# A minibinder for UPF0102 protein H0V76_00770

The starting design is a helical minibinder of 81 residues that lays its first helix across the strands and a neighboring helix of its target, UPF0102 protein H0V76_00770 from Acidobacteriota. All structures and outcomes here are computed, and none has been checked by experiment.

Target: MLQELGISKQDSRPQRVSSSELGVKGEAMAAKRLEADGYRLVLSNFKVPIGRNTKGVQVTGEIDIVALDGETLCFVEVKTRRKRDFGGPLTAVDRRKQRQITRTARGYRQMFGVWAMPYRFDVVTVVLRKGEPAEIEIVKGFWSEQKFRKQRWSGDNAWSG

Starting design: MSEDDERVVLSREERIDLLILYHRLYYDAITGRLSETGLSREEYAELRAMLRRNPRFPLQPGEPISEATVELMRRLREKYR

Predicted structure:
């Protein structure tokens, strides 16, 4: 059972849930497109605790795809939509989601000690079209951590001692 | 001094391959799948220590890597196929 592998505990059934199927399909297409564009895939569906919410409940951050574009560590969000449902702009990765992914990426970099690697936040949009190949676009550097970390690392360096 | 110490200087592409494998193995281990990785606790600690000693990996070669470490990584990669 896939649940025994520690990857996911969700009990998704491929036949009934079309939105779950849409997301899985979109992520697979994004991964394939990223490889075609020269990325090296590292992990999918990366999860790490990133703190507790105001109710004291642990929050788990999630990143759809972690990949390398050359030497750059890319944290990739995949957005999948059907053509007829397309109404949102690329800014549909809202500020709260961008902040969550940024925190999760910091968790990744801490877990693996890869602070020296350049890194970037990319978005892959997948627009499914009836009877036609999907429209897939990679947007490199859709946002930056600068938006959420302008402490500038200004001096107290608590983790450097 | 030994002439044929089995020290390996990895190419950039090989360093990227090794980093990817280690990140996958480590993530599997911490998500409750350590027994499936084929890593002993000691091997896990050694891999982590190696990466901590080379904070610029894969951007720079870092310290030469023993052939034994390379073979460990190759074995683990085959096991994961």
């Amino acid at each position: 059972m896939l649940q025994e592998l520690g990857i996911s505990k969700q009990d998704s059934r491929p036949q009934r849930v079309s939105s779950s199927e849409l997301g899985v399909k979109g992520e697979a297409m994004a991964a394939k497109r990223l490889e075609a564009d020269g990325y090296r895939l590292v992990l999918s569906n990366f999860k790490v605790p990133i703190g507790r919410n105001t109710k004291g409940v642990q929050v788990t951050g999630e990143i759809d795809i972690v990949a390398l574009d050359g030497e750059t560590l890319c944290f990739v969000e995949v957005k999948t939509r059907r053509k007829r449902d397309f109404g949102g702009p690329l800014t549909a990765v809202d500020r709260r989601k961008q902040r969550q992914i940024t925190r999760t990426a910091r968790g990744y970099r801490q877990m693996f000690g890869v602070w020296a690697m350049p890194y970037r936040f990319d978005v892959v949009t997948v627009v499914l079209r009836k009877g036609e190949p999907a429209e897939i676009e990679i947007v490199k550097g859709f946002w930056s951590e600068q938006k959420f970390r302008k402490q500038r690392w200004s001096g107290d360096n608590a983790w450097s001692g | 001094m030994s002439e044929d110490d089995e020290r390996v200087v990895l190419s950039r592409e090989e360093r990227i391959d090794l980093l990817i494998l280690y990140h996958r193995l480590y993530y599997d281990a911490i998500t409750g799948r350590l027994s499936e990785t084929g890593l002993s606790r000691e091997e896990y600690a050694e891999l982590r220590a190696m990466l901590r000693r080379n904070p610029r990996f894969p951007l720079q070669p870092g310290e030469p890597i023993s052939e034994a470490t390379v073979e460990l990584m190759r074995r683990l990669r085959e096991k994961y196929r």

At one end of binder helix 1, R12 forms a salt bridge with target E71, while E13 and D17 pair with target R40. In the middle, binder I20 and H23 meet target V42. Farther along, binder Y26, Y27 and I30 cover a largely nonpolar patch that includes target L43, F46, M111 and F112. Each candidate carries substitutions in the running best, which is initially this design.

## Helix 1 and its surroundings

Candidate 1. Binder Y27 rests on target L43 and F46 and hydrogen-bonds to the backbone of target K47. What does Y27S do?

Result: It comes out behind in the prediction. Serine keeps only the contact with target L43, probably being too short to reach the other partners.

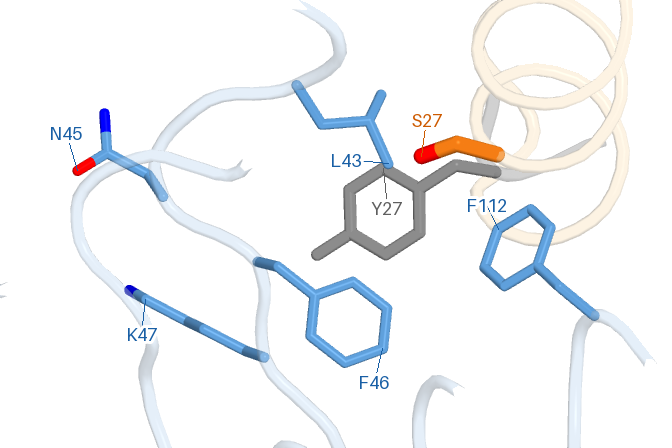
Y27S beside target L43, F46 and K47, with the old side chain gray, the new one orange and target residues blue. Dashes in these pictures mark polar contacts in a single prediction; a bond that most other predictions lack is treated as absent in the text.

Candidate 2. Binder R24 hydrogen-bonds to the target backbone at L41 and V42, and Y27 does so at K47, while binder R33 has no stable partner. How do R24M, Y27W and R33Y fare?

Result: The calculation strongly disfavors them and finds no reliable placement for the binder. Disturbing two backbone anchors at once is a plausible cause.

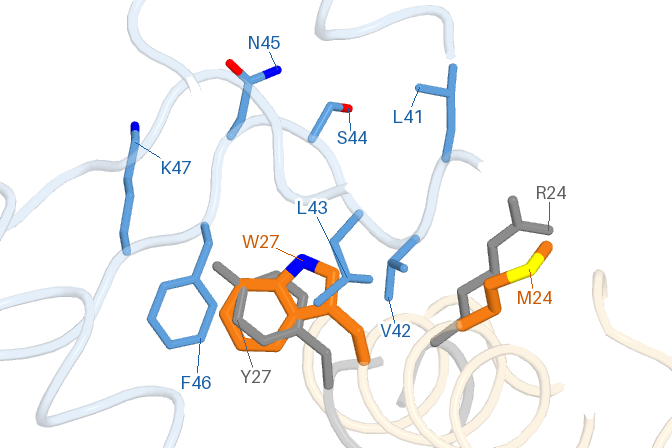
Y27W and R24M with target L41, V42, F46 and K47.

Candidate 3. Y26A changes the ring lying on target M111 and F112, and Y27F changes the one bonded to target K47. E36S and P58V alter positions without lasting contacts. What follows?

Result: The modelled interface deteriorates. A26 loses target M111, F27 loses the hydrogen bond, and V58 only grazes target E71. The binder shifts, bringing its R56 against target A116. Either tyrosine substitution could account for the decline.

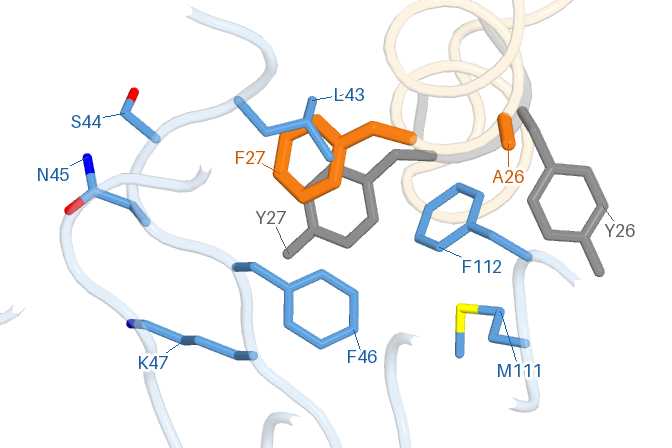
Y27F and Y26A with target L43, F46, K47, M111 and F112.

Candidate 4. Binder R12 and E13 pair with target E71 and R40, and Y27 bonds to target K47. What is the effect of R12V, E13T and Y27F?

Result: The combination is expected to reduce affinity sharply, and the binder's position becomes uncertain. Removing both charges and the hydroxyl may loosen the helix at both ends.

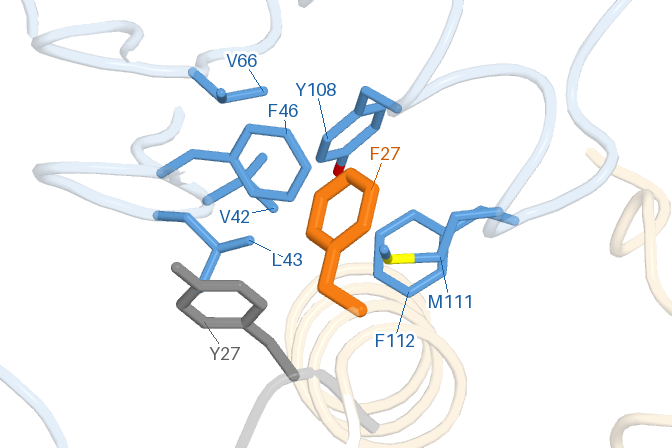
Y27F, laid onto the earlier design's pose, near target L43, F46 and F112.

Candidate 5. Binder H23 nestles among target V42, Y108 and F112, with a hydrogen bond to Y108. In the binder's loop, P55 skims target G113 and L59 has no regular partner. How do H23I, P55Y and L59H compare?

Result: They fall far behind in the prediction. I23 keeps those neighbors and adds target L43, but cannot make the hydrogen bond. Y55 holds no contact, and H59 brushes target E71. Binder Y27 gains target F112, while I20 loses target V42. The missing bond is a likely contributor, though it is not isolated here.

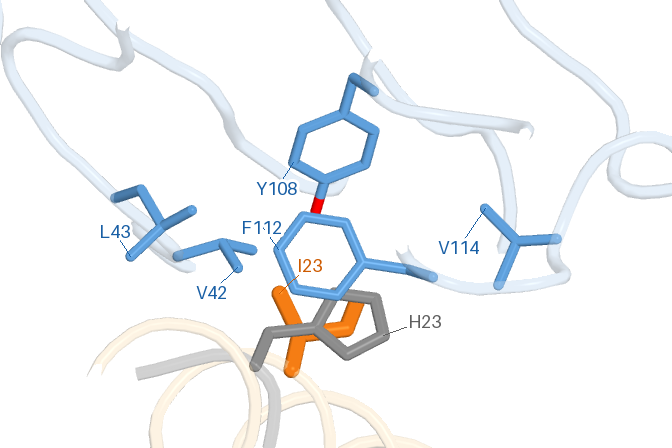
H23I among target V42, L43, Y108 and F112.

Candidate 6. Binder E36, in helix 2, makes no sustained contact with the target. What happens with E36F?

Result: The calculation favors it, and F36 enters the running best. Phenylalanine also stays clear of the target, so the contacts do not explain the gain.

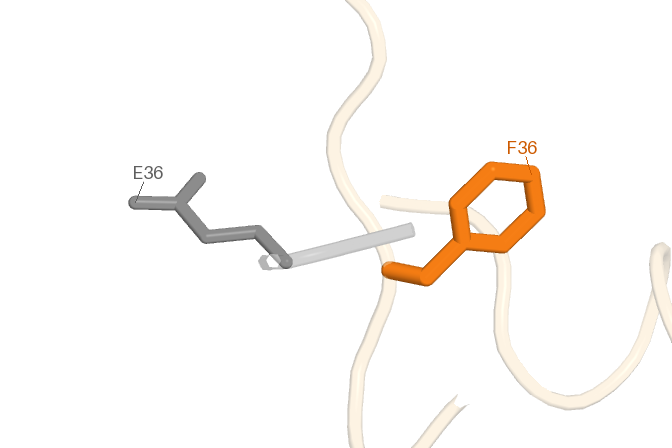
E36F, with the old binder laid onto the new pose and no target residue near enough to draw.

## Around target Y108, F112 and F46

Candidate 7. Binder I16 lightly touches target R40, L68, G70 and E71, D17 pairs with target R40, and H23 bonds to target Y108. What do I16V, D17A and H23Y do?

Result: The modelled interface deteriorates severely, leaving no dependable pose. Tyrosine may fit histidine's site poorly, but its effect cannot be separated from the other two.

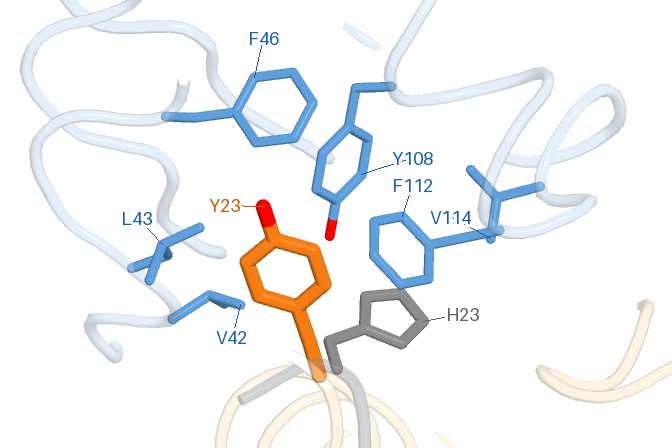
H23Y with target V42, Y108 and F112.

Candidate 8. Y27F removes the hydroxyl from the residue bonded to target K47. L47V and L76F lie in binder helices 3 and 4, off the interface. Where does this set rank?

Result: It comes out far behind in the prediction. F27 touches target L43, F46, M111 and F112 but lacks the backbone bond, and the other two remain out of contact. Wider packing apparently does not compensate, although the distant substitutions might also disturb the binder's fold.

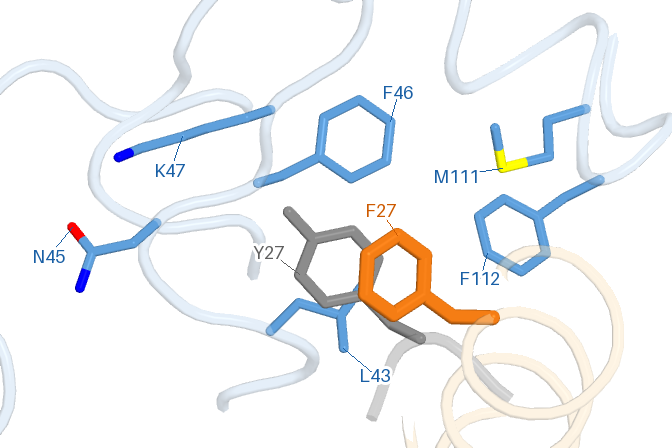
Y27F with target L43, F46, K47, M111 and F112.

Candidate 9. Binder D17 pairs with target R40, Y27 bonds to target K47, and R56 now leans on target F112 and G113. What comes of D17E, Y27W and R56S?

Result: They are expected to reduce affinity. E17 scarcely meets target R40, W27 adds target M111 but loses the hydrogen bond, and S56 disengages. Any of these losses could matter.

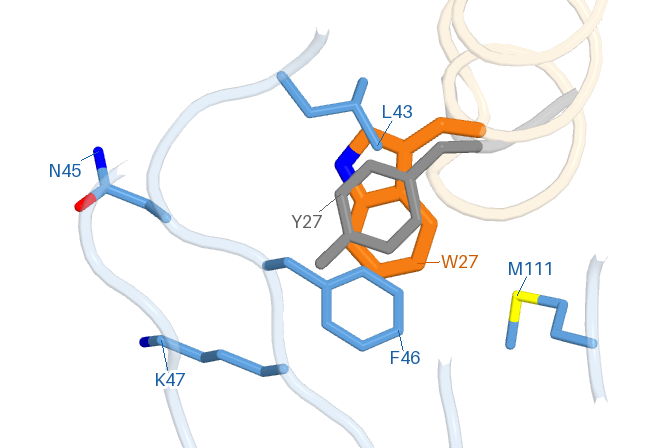
Y27W beside target L43, F46, K47 and M111.

Candidate 10. Binder H23 sits against target V42 and F112 and bonds to target Y108. How does H23L fare alone?

Result: It is heavily disfavored by the calculation. Leucine touches the same residues without the hydrogen bond. The binder moves, its L19 reaching target L68 and its R12 parting from target E71. This single substitution suggests that histidine's polar ring positions the helix in a way that nonpolar packing cannot.

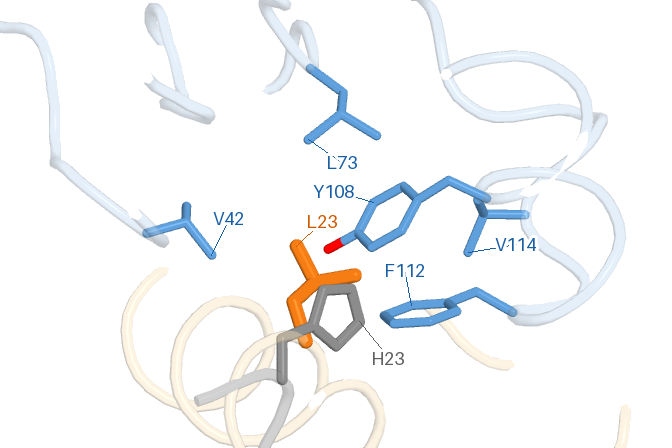
H23L among target V42, Y108 and F112.

## The flanks of helix 1 and the binder's loop

Candidate 11. Binder D17 forms a salt bridge with target R40, Y26 covers target M111 and F112, and Q60 has no fixed partner. What do D17S, Y26K and Q60E bring?

Result: The modelled interface improves, and all three join the running best. K26 hydrogen-bonds to the backbone of target M111 while still lying on F112. S17 hardly touches target R40, E60 stays free, and binder L59 settles onto target V114 and M117. Lysine may suit this helix end, where backbone carbonyls tend to be exposed, but no candidate isolates it.

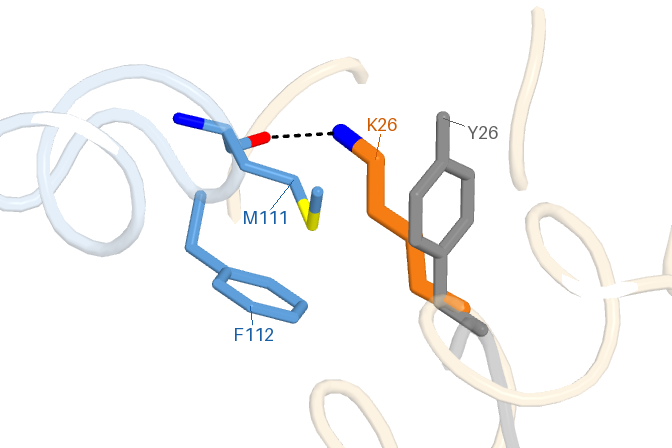
Y26K beside target M111 and F112.

Candidate 12. Binder H23 and K26 bond to target Y108 and M111, respectively, and R56 rests on target G113. How do H23W, K26W and R56L perform?

Result: A large drop in affinity is predicted. W23 spreads onto target L68, L73 and M117 and W26 retains target F112, but both hydrogen bonds vanish. L56 loses contact, and binder L59 leaves target V114. Added bulk seems a poor exchange for these interactions.

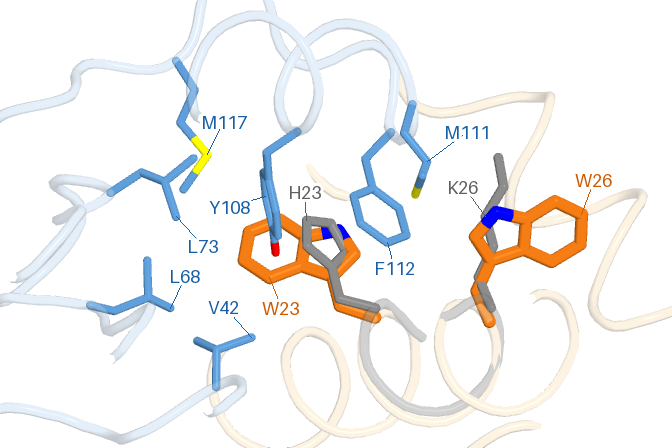
H23W and K26W with target L68, Y108, M111, F112 and M117.

Candidate 13. Binder I16 touches target R40 and E71, I20 touches target R40, V42 and L68, and L59 touches target V114 and M117. What about I16E, I20V and L59W?

Result: The prediction is about level, and the running best stands. E16 gains a salt bridge with target R40, V20 loses target L68, and W59 lies on target A116, M117 and P118. Gains and losses may cancel.

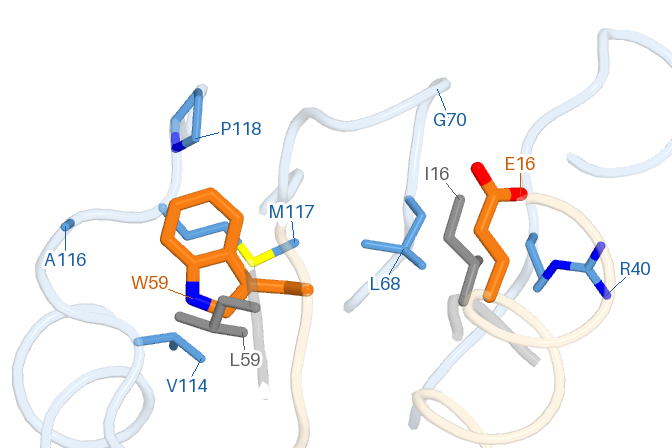
L59W and I16E with target R40, A116, M117 and P118.

Candidate 14. Binder R12 pairs with target E71, R24 bonds to target L41 and V42, and K26 bonds to target M111, which binder I30 also touches. What follows from R12Y, R24H, K26V and I30V?

Result: The candidate lands far behind in the prediction. Y12 trades the salt bridge for a backbone bond to target G70. H24 bonds to target V42 and touches L43, but releases L41. V26 loses its bond, while V30 keeps target M111. Binder I16 and L19 gain target L68, and R56 leaves target G113. The lost polar contacts plausibly outweigh the additions.

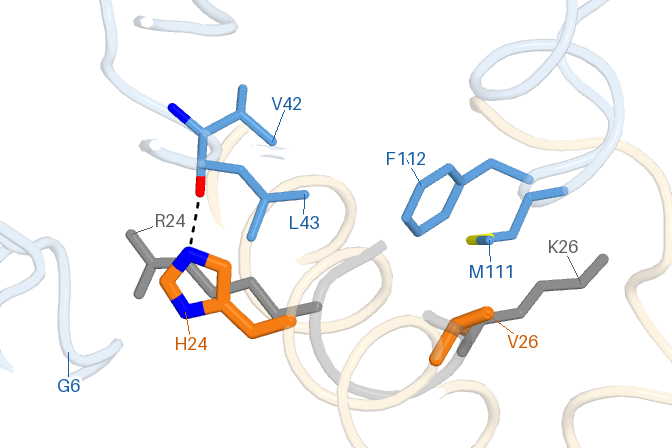
R24H and K26V near target V42, L43, M111 and F112, with the old binder laid onto the new pose.

Candidate 15. Binder S17 grazes target R40, L59 rests on target V114 and M117, and F36 and Y44 lack stable contacts. How do S17D, F36E, Y44R and L59V fare?

Result: They are expected to enhance affinity, and all four carry forward. D17 restores its salt bridge with target R40 as binder E13 and I16 let go of that arginine. V59 keeps leucine's partners, binder R56 bonds to the backbone of target G113, and E36 and R44 remain unengaged. The new polar contacts may explain the gain, which evidently does not require F36.

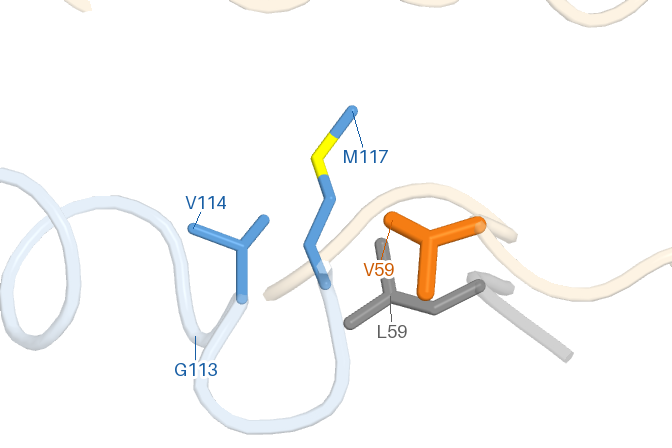
L59V beside target G113, V114 and M117.

Candidate 16. Binder D17, H23 and Y27 make polar contacts with target R40, Y108 and K47, respectively. What do D17T, H23F and Y27F do?

Result: The calculation disfavors them. T17 replaces the salt bridge with a hydrogen bond, and binder I16 returns to target R40. F23 adds target V114 and F27 adds target F112, but neither keeps its hydrogen bond. Extra packing again appears insufficient.

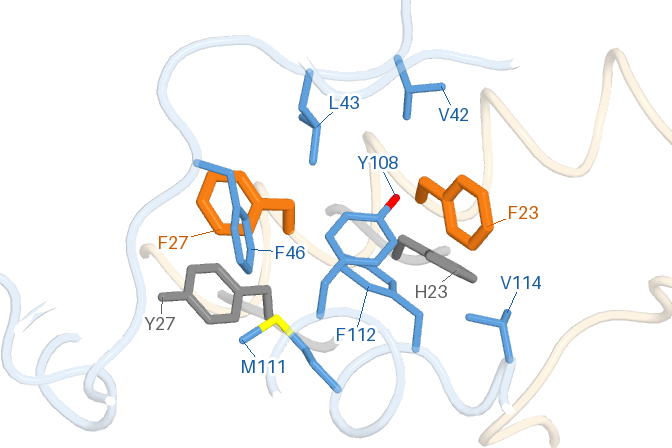
H23F and Y27F with target F46, Y108, F112 and V114.

## The whole interface

Candidate 15 is the overall best, far ahead of the start in the prediction and with a confidently modelled interface. Its net substitutions are Y26K, Y44R, L59V and Q60E, since positions 17 and 36 return to their starting residues.

Final design: MSEDDERVVLSREERIDLLILYHRLKYDAITGRLSETGLSREERAELRAMLRRNPRFPVEPGEPISEATVELMRRLREKYR

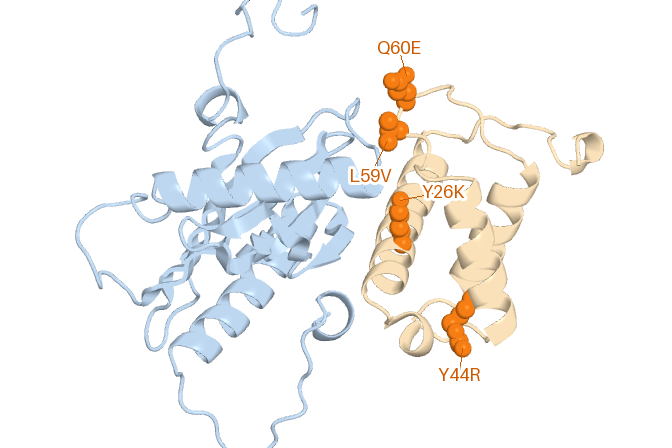
The final complex, with the target pale blue, the binder pale orange and side chains that differ from the start as orange spheres.

The predictions favor a helix whose side chains combine packing with well-placed hydrogen bonds. Single substitutions give the clearest support for histidine at binder position 23, bonded to target Y108, and tyrosine at 27, reaching the backbone of target K47. Combined substitutions suggest that long hydrogen-bond donors suit positions 24 and 26, where arginine and lysine engage the target backbone.

Around this center, the favored design has nonpolar side chains at 19, 20, 30 and 59, and its R56 bonds to target G113. Binder R12 and R15 complement target E71. Binder D17 complements target R40, although one favored candidate does without that pairing.

The changes to avoid are those that give up the hydrogen bonds at 23 or 27, even for broader nonpolar contact, or that strip several polar anchors at once. Every candidate that replaces H23 or Y27 comes out behind in the prediction.